# A nanobody against a Bacteroides gp53-like domain

The surface this nanobody covers is a patch of β-strands and their adjoining loops, where aromatic and aliphatic side chains lie among asparagines and lysines. It belongs to a gp53-like domain-containing protein from Bacteroides, and the sequence may represent just one domain of that protein.

Target: MSTKNLSQNGYYKLPDGLLIQWGTGGNGVNQIVYFPTSFYNTSYVVVTTAISSVMNSIVKMINGKNISYFKVYSVGPTIEAGEIFGWIAIGRWK

Starting nanobody: QVQLVESGGGSVQAGGSLRLSCAASGKLSNFDSVGWFRQAPGKEREGVAALAVRIGRTYYADSVKGRFTVSLDNAKNTVYLQMNSLKPEDTALYYCAAEDFDLYEYSGDGGYNYWGQGTQVTVSA

Computed backbone of the complex, before any changes:
Amino acid sequence: MSTKNLSQNGYYKLPDGLLIQWGTGGNGVNQIVYFPTSFYNTSYVVVTTAISSVMNSIVKMINGKNISYFKVYSVGPTIEAGEIFGWIAIGRWK
Amino acid sequence: QVQLVESGGGSVQAGGSLRLSCAASGKLSNFDSVGWFRQAPGKEREGVAALAVRIGRTYYADSVKGRFTVSLDNAKNTVYLQMNSLKPEDTALYYCAAEDFDLYEYSGDGGYNYWGQGTQVTVSA
């Protein structure tokens, strides 16, 4: 049973049931982001931050949650607010 | 409006097998996820198995891993849960669920937005 994958899109399972996952998301305005492994339920919390080579006011809003993925909507000053982003999710694997 | 109807529940002795079916009024290939949940009296509803339709990823709760298999038959528009090596602790009301996704509109929090009424599975010692 794999308890971790420490790559750029990865996860770490702790014995007591805590699951931490992380990665980068694409540059689309609306996206579905698949977790490296599934959470036990949708009670997890996701935080995101836009990654930009220019000065942008981009917010990545969580637009839906599933045990295998979360959905993202990008909000910014222009119609094309599709910067890539980093994310961290914390929840349970059991 | 999508309707999900479960079937295949019933009573079985420990070690036996059952196959649950979930028929949908809309195309299941258009959903982002389909899956199975269960709830025993006095317990929280828990995820049993799920399929992220677009990438083909399956999820199984640790308590059923190796014994249960979720699958989707697009031709029959039906999701199945094959349950083998059943134990008394698998006794529960089993629900089929699905999530419809629209990337251009808010889809809500909480995972699945369509649910069936449930089918009872009872496993005796």

Every structure and every change in binding described here is a computational prediction, not a measurement. Numbering is sequential along each chain rather than by an antibody scheme.

In the starting model, binder D32 in CDR1 and E99 in CDR3 both form salt bridges with target K71, and both lie against target Y69. From CDR2, I55 rests on target Y34 and R57 hydrogen-bonds to the backbone of target F35. Further along CDR3, Y106 and S107 meet target N63. Each mutant is built on the best design so far, the incumbent, and compared with it.

## 1. L103→I

Swapping CDR3's L103 for isoleucine is predicted to leave binding about the same. The leucine lies against target N30. Isoleucine keeps that contact, reaches target Y73 and makes a backbone hydrogen bond to target N63. These additions bring no clear gain, and the starting design remains the incumbent.

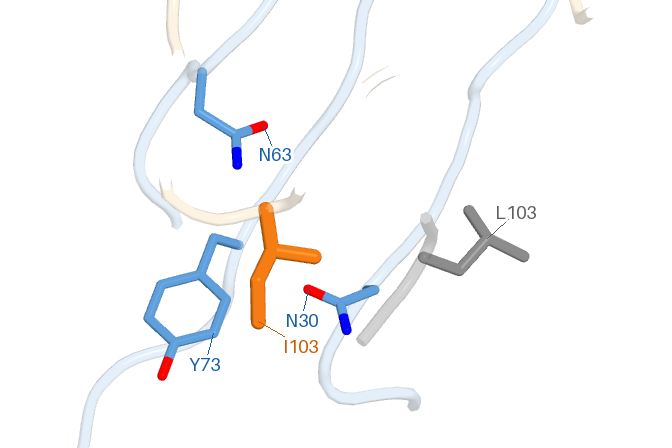
L103→I with target N30, N63 and Y73, the old binder overlaid on the new pose; the old side chain is gray, the new one orange and target residues blue. Each close-up shows one of several predicted models, with close polar atoms joined by dashes; the text counts only contacts that most of the models share.

## 2. S33→H + Y104→S

The calculation strongly disfavors this mutant. In CDR1, S33 hydrogen-bonds to target N66 and sits against Y69, while CDR3's Y104 only grazes target N30. After the swaps, the nanobody cannot be placed with confidence. A histidine ring may crowd the space that suits serine, although losing the tyrosine could also matter. Neither swap is kept.

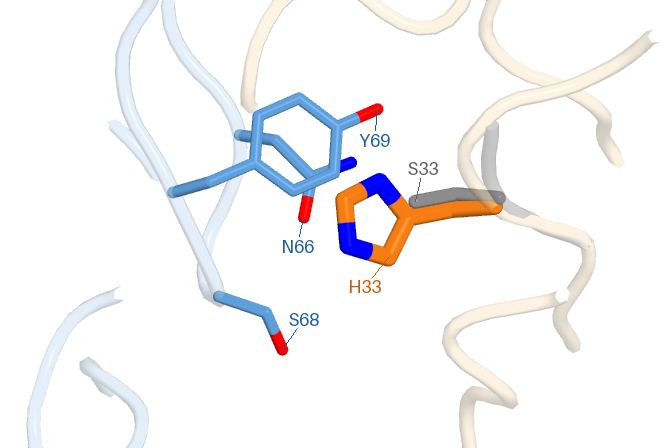
S33→H overlaid on the incumbent's pose, with target N66, S68 and Y69.

## 3. Y106→K + Y112→R

Together these CDR3 swaps are predicted to impair binding severely. Y106 leans on target N63 and Y112 brushes target N66, but the mutant has no reliable pose in which to follow those contacts. Two new positive charges near a surface bearing K65 and K71 could be repelled, though the blame cannot be divided between them. The incumbent stands.

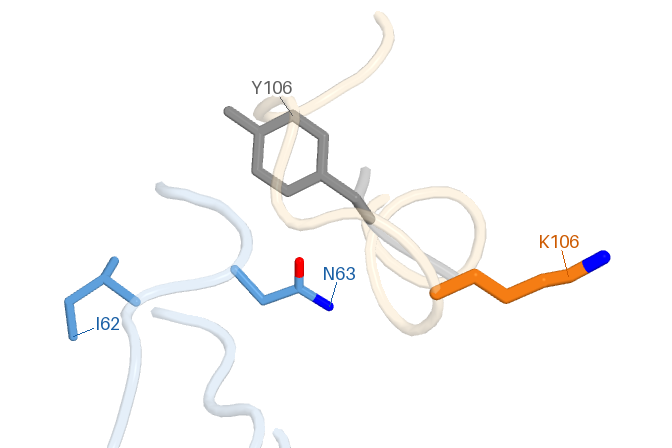
Y106→K overlaid on the incumbent's pose, with target I62 and N63.

## 4. S33→T + Y106→F

This pair is predicted to destabilize the complex greatly, and it is dropped. Both swaps are conservative: threonine adds a methyl group to the CDR1 serine beside target N66 and Y69, and phenylalanine removes the hydroxyl from the CDR3 tyrosine at target N63. Yet no dependable pose emerges. Position 33 may have little room for branching, but the contacts do not settle the cause.

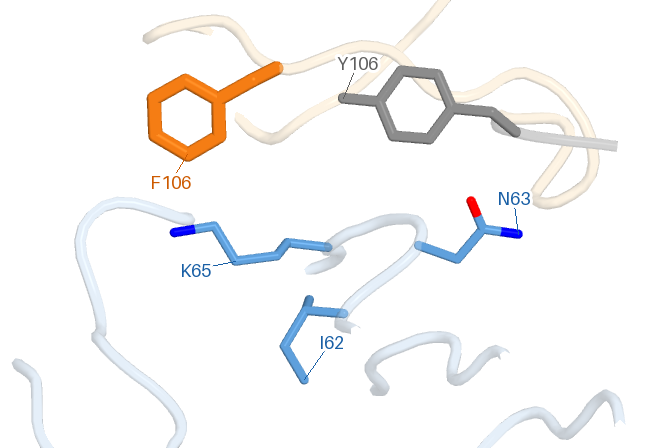
Y106→F overlaid on the incumbent's pose, with target I62, N63 and K65.

## 5. I55→W

Tryptophan at CDR2 position 55 is heavily disfavored by the calculation. The isoleucine makes a compact hydrophobic contact with target Y34, and with tryptophan the model loses any convincing arrangement of the two proteins. Since this is a single swap, the loss belongs to it, probably because the indole is too bulky for the space beside Y34. I55 stays.

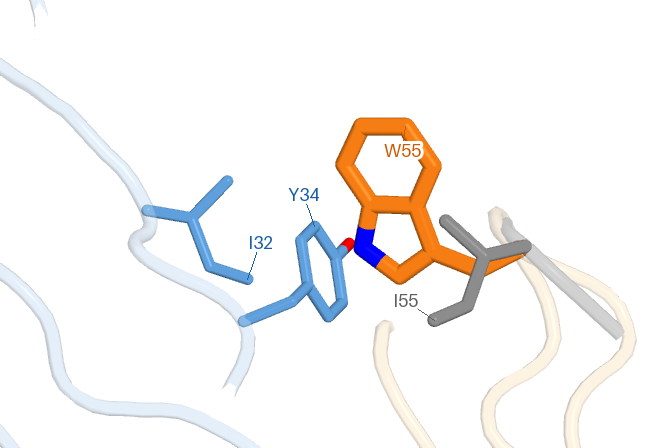
I55→W overlaid on the incumbent's pose, with target I32 and Y34.

## 6. D100→E + Y106→D

These two CDR3 swaps are predicted to improve binding, and the mutant becomes the incumbent. Locally, little is gained: position 100 only skims target K71 before and after, and D106 has less contact with target N63 than the tyrosine did.

The pose shifts, however, and engages the nanobody's framework. Binder F37 now lies on target I67, E44 forms a salt bridge with target R92, and E46 meets target Y40, while binder Y59 leaves I67. The benefit plausibly comes from this reseating, perhaps helped by extra negative charge near the target's lysines. Neither swap can be credited alone.

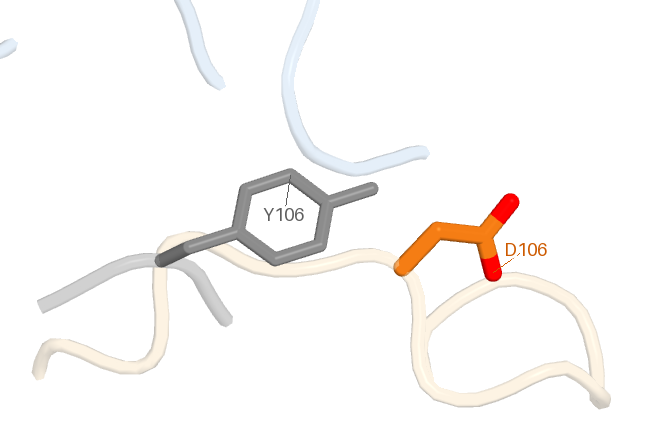
Y106→D, with the old binder overlaid on the new pose and no target residue near enough to be drawn.

## 7. A52→Y

A large loss of binding is predicted for tyrosine at CDR2 position 52. The alanine's methyl group sits against target Y34, whereas the mutant yields no trustworthy pose. A rigid aromatic ring probably cannot fit into this part of the interface. The incumbent keeps its alanine.

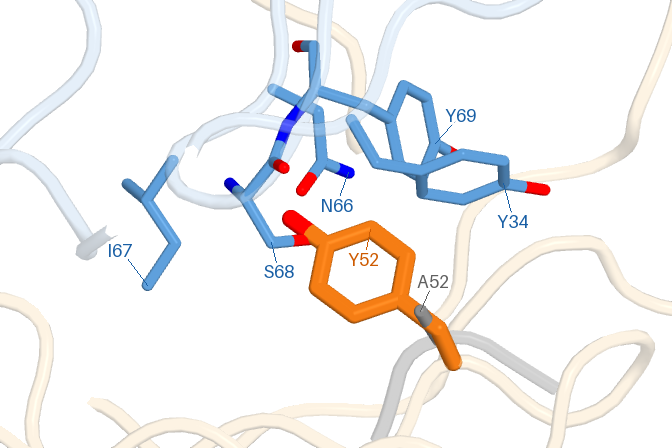
A52→Y overlaid on the incumbent's pose, with target Y34, N66, I67, S68 and Y69.

## 8. A52→L

Leucine at the same position is also strongly disfavored by the calculation, and is discarded. It retains alanine's contact with target Y34 and adds S68 and Y69, while binder G110 gains backbone hydrogen bonds to target N66 and I67.

Elsewhere, binder E44 loses its salt bridge with target R92, G47 its backbone hydrogen bond with target Y40, and A50 its contact with target I67. The branched side chain may act as a wedge, gaining neighbors locally while lifting the framework away.

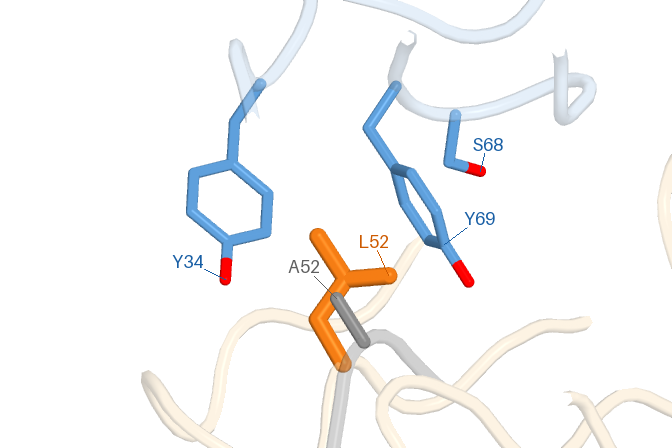
A52→L with target Y34, S68 and Y69.

## 9. L103→N

Asparagine at CDR3 position 103 is predicted to stabilize the complex, making this the new incumbent. In the shifted pose, L103 has only marginal contact with target K71, whereas N103 makes a backbone hydrogen bond to it. Because the bond uses the main chain, the side chain probably helps indirectly, by letting the loop settle or by removing a poorly buried hydrophobic group from beside a charge.

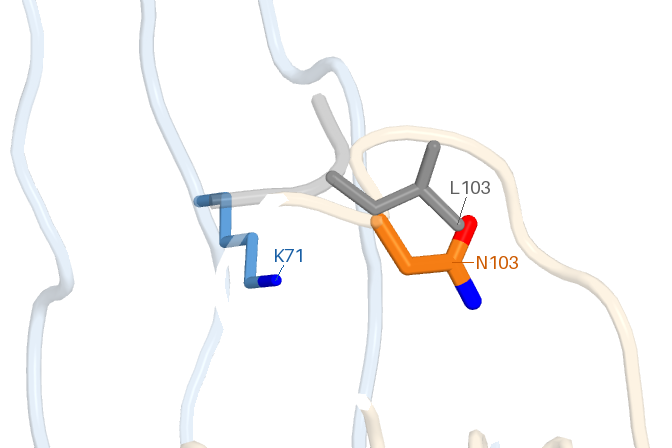
L103→N with target K71.

## 10. E99→K + D106→H

Binding is predicted to suffer badly with these two CDR3 swaps. E99 hydrogen-bonds to target Y69, lies against its ring and forms a salt bridge with K71, while D106 is at the fringe of target K65. The mutant cannot be docked with any certainty. It removes two acids near lysines and sets a positive charge opposite K71, so electrostatics is a likely cause. The incumbent is unchanged.

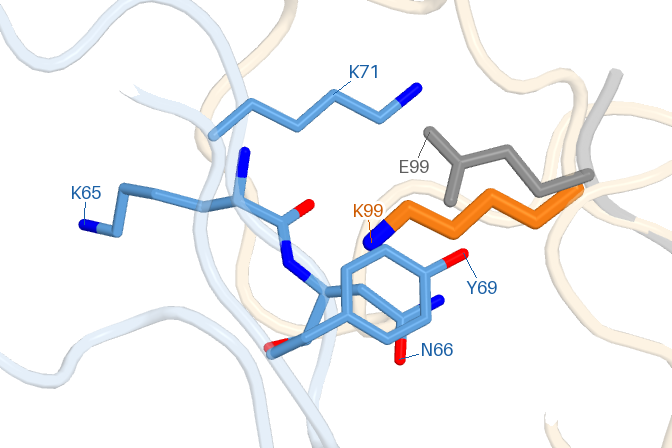
E99→K overlaid on the incumbent's pose, with target K65, N66, Y69 and K71.

## 11. D32→F + S33→R

The calculation weighs heavily against this CDR1 mutant. D32 touches target I32 and Y69 and supplies the other salt bridge to K71, and S33 lies against Y69. No credible pose survives the swaps. Phenylalanine cannot pair with a lysine's charge as aspartate does, and arginine adds bulk and positive charge next door. Either could be responsible, and both are rejected.

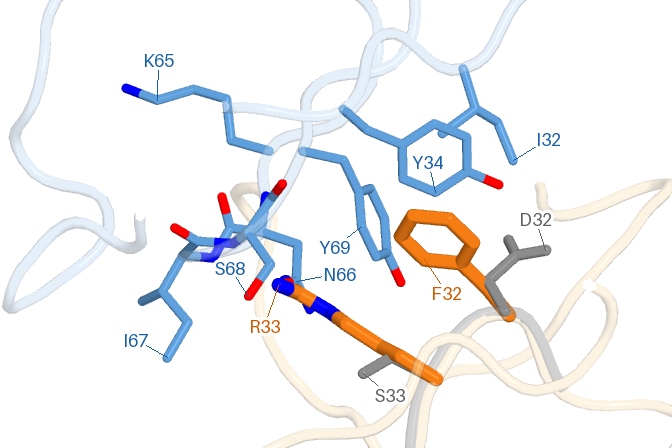
D32→F + S33→R overlaid on the incumbent's pose, with target residues including I32, Y34, N66 and Y69.

## 12. E99→D + F101→K

This CDR3 pair is favored by the calculation and takes over as the incumbent. D99 preserves the hydrogen bond to target Y69 and the salt bridge with K71, though it no longer lies against the tyrosine ring. F101 had a backbone hydrogen bond to K71, whereas K101 has no persistent target contact.

Binder D32, R57 and Y59 also give up nonpolar contacts with target Y69, P36 and S38, respectively. These losses do not explain the gain. A shorter acid may hold its partners with less strain, or lysine may suit an exposed position better than phenylalanine.

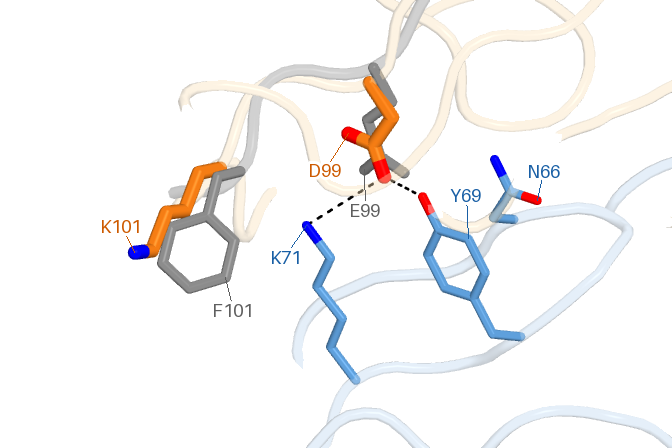
E99→D + F101→K with target N66, Y69 and K71.

## 13. D99→E + G111→F

Restoring the glutamate while placing phenylalanine at CDR3 position 111 is predicted to impair binding. E99 keeps aspartate's polar contacts, regains the ring of target Y69 and adds a hydrogen bond to N66. Where G111 only brushed target T42, K65 and N66, F111 covers N63 and G64 and bonds backbone to backbone with K65.

The framework gains contacts with target Y40 and R92, but binder E44 loses its hydrogen bond to Y40, D32 leaves target I32, and N103 loses its bond to target K71. The new contacts may come at the expense of the fit around K71. The incumbent holds.

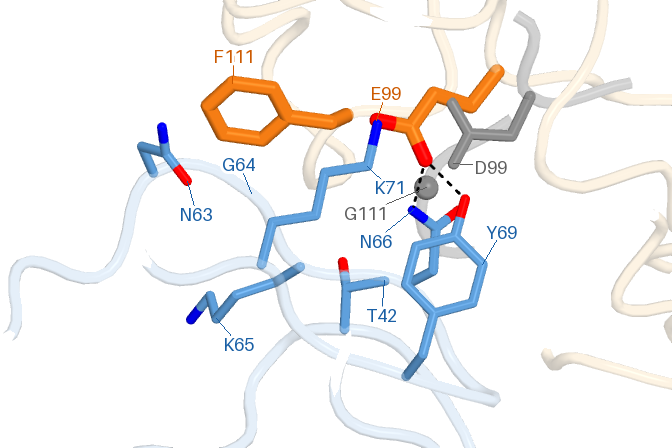
D99→E + G111→F with target T42, N63, G64, K65, N66, Y69 and K71.

## 14. N103→S + Y112→N

With these CDR3 swaps, the complex is predicted to be less stable. S103 keeps asparagine's backbone hydrogen bond to target K71, but N112 scarcely reaches target N66, which the tyrosine covered. Binder D32 and Y59 regain contacts with target Y69 and S38, evidently without making up the difference. The lost aromatic contact is the more visible suspect, although serine may contribute. Neither swap goes forward.

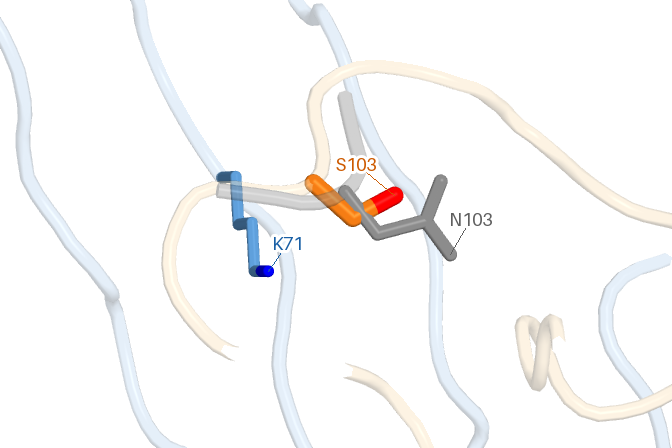
N103→S with target K71.

## 15. D99→S + Y112→G

The calculation strongly disfavors trimming these two CDR3 side chains. Serine cannot reproduce D99's salt bridge to target K71, even if it could still bond to Y69, and glycine leaves nothing of Y112's ring to cover target N66. The mutant's pose is unresolved, consistent with losing support at two places. The incumbent remains.

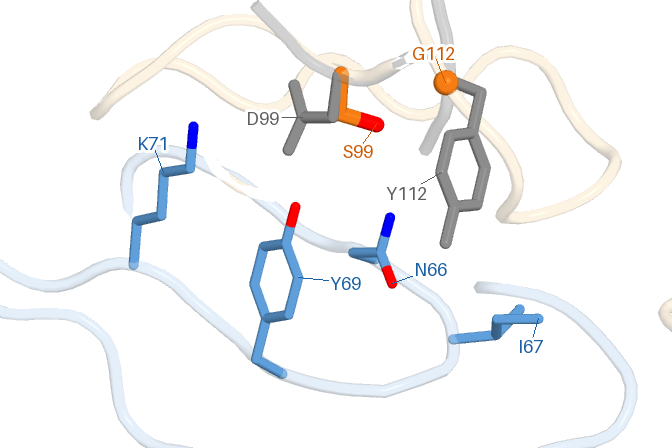
D99→S + Y112→G overlaid on the incumbent's pose, with target N66, I67, Y69 and K71.

## 16. E100→W

Predicted binding is essentially unchanged by tryptophan at CDR3 position 100. Like the glutamate, it has only glancing contact with target K71, and elsewhere binder R57 picks up a contact with target P36. Tolerance of such different side chains suggests that position 100 lies largely outside the interface. E100 is retained.

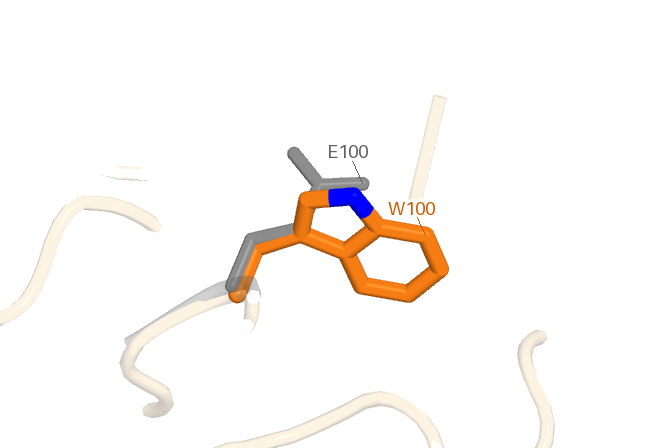
E100→W, with no target residue within drawing range.

## 17. A52→M + R54→Y

The calculation is indifferent to this CDR2 pair, so the incumbent stays. M52 keeps alanine's contact with target Y34 and extends to Y69, while Y54 fails to maintain arginine's contact with target I32. Binder S33 gains a hydrogen bond to target Y69, and Y59 a contact with target F35.

Position 52 can therefore hold more than alanine, at least in this background. Flexible, unbranched methionine may fit where leucine and tyrosine do not, though opposing effects of the two swaps could also cancel.

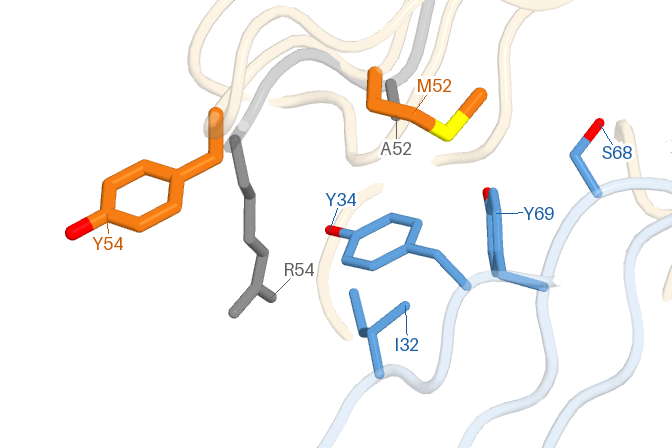
A52→M + R54→Y with target I32, Y34, S68 and Y69.

## 18. D106→N

Neutralizing the aspartate at CDR3 position 106 makes no appreciable difference to predicted binding. Both side chains lie against target K65. The negative charge thus appears dispensable here, and a small polar residue may be enough. The incumbent keeps D106.

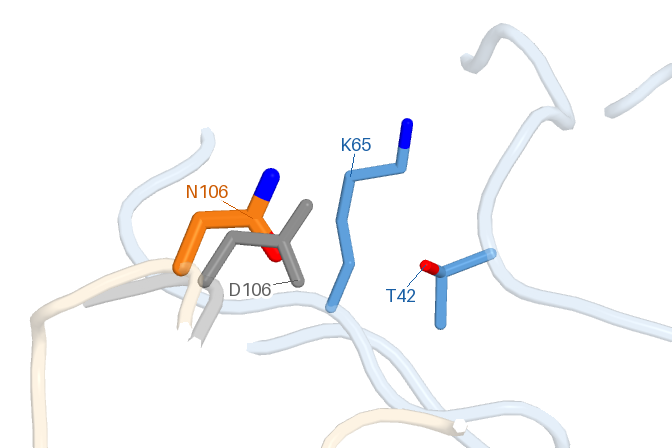
D106→N with target T42 and K65.

## The final design

The overall best is mutant 12, carrying E99→D + D100→E + F101→K + L103→N + Y106→D, all in CDR3. It is predicted to bind far better than the starting nanobody, although its modelled interface is only moderately confident.

Final nanobody: QVQLVESGGGSVQAGGSLRLSCAASGKLSNFDSVGWFRQAPGKEREGVAALAVRIGRTYYADSVKGRFTVSLDNAKNTVYLQMNSLKPEDTALYYCAADEKDNYEDSGDGGYNYWGQGTQVTVSA

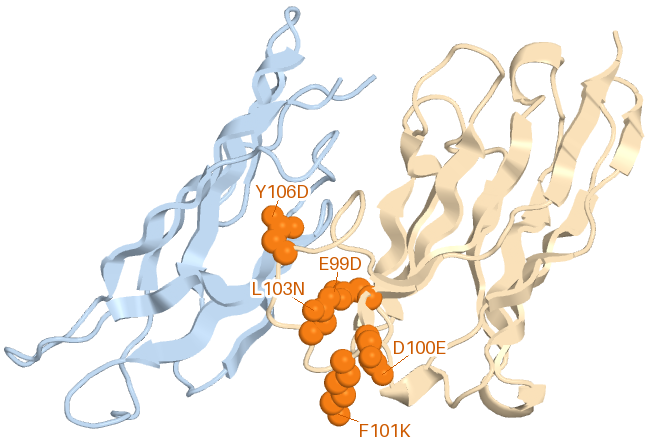
The final complex, with the target pale blue, the binder pale orange and side chains that differ from the start as orange spheres.

## What this target wants

The predictions favor a binder that meets target K71 with acids at positions 32 and 99, the latter also hydrogen-bonding to target Y69. Every mutant lacking either acid fares much worse, though each carries a second swap. Beside them, the favored choices are serine at 33 and asparagine at 103, whose backbone also bonds to K71.

Around target Y34, the calculation prefers modest hydrophobic side chains: isoleucine at 55 and alanine at 52, where methionine is tolerated alongside R54→Y. Near target K65 and N66, it favors a small polar residue at 106 and appears to prefer tyrosine at 112. The rest of the modelled interface comes from binder R57 and Y59 bonding to the backbone around target F35, F37 and G110 at target I67, E44 at target Y40, and D62 paired with target K13. Position 100 seems free to vary.

The predictions argue against tryptophan at 55, leucine or tyrosine at 52 and, less certainly, anything larger than serine at 33 or new positive charge facing the target's lysines. Extra contacts alone are a poor guide, since several mutants gain them without any predicted benefit.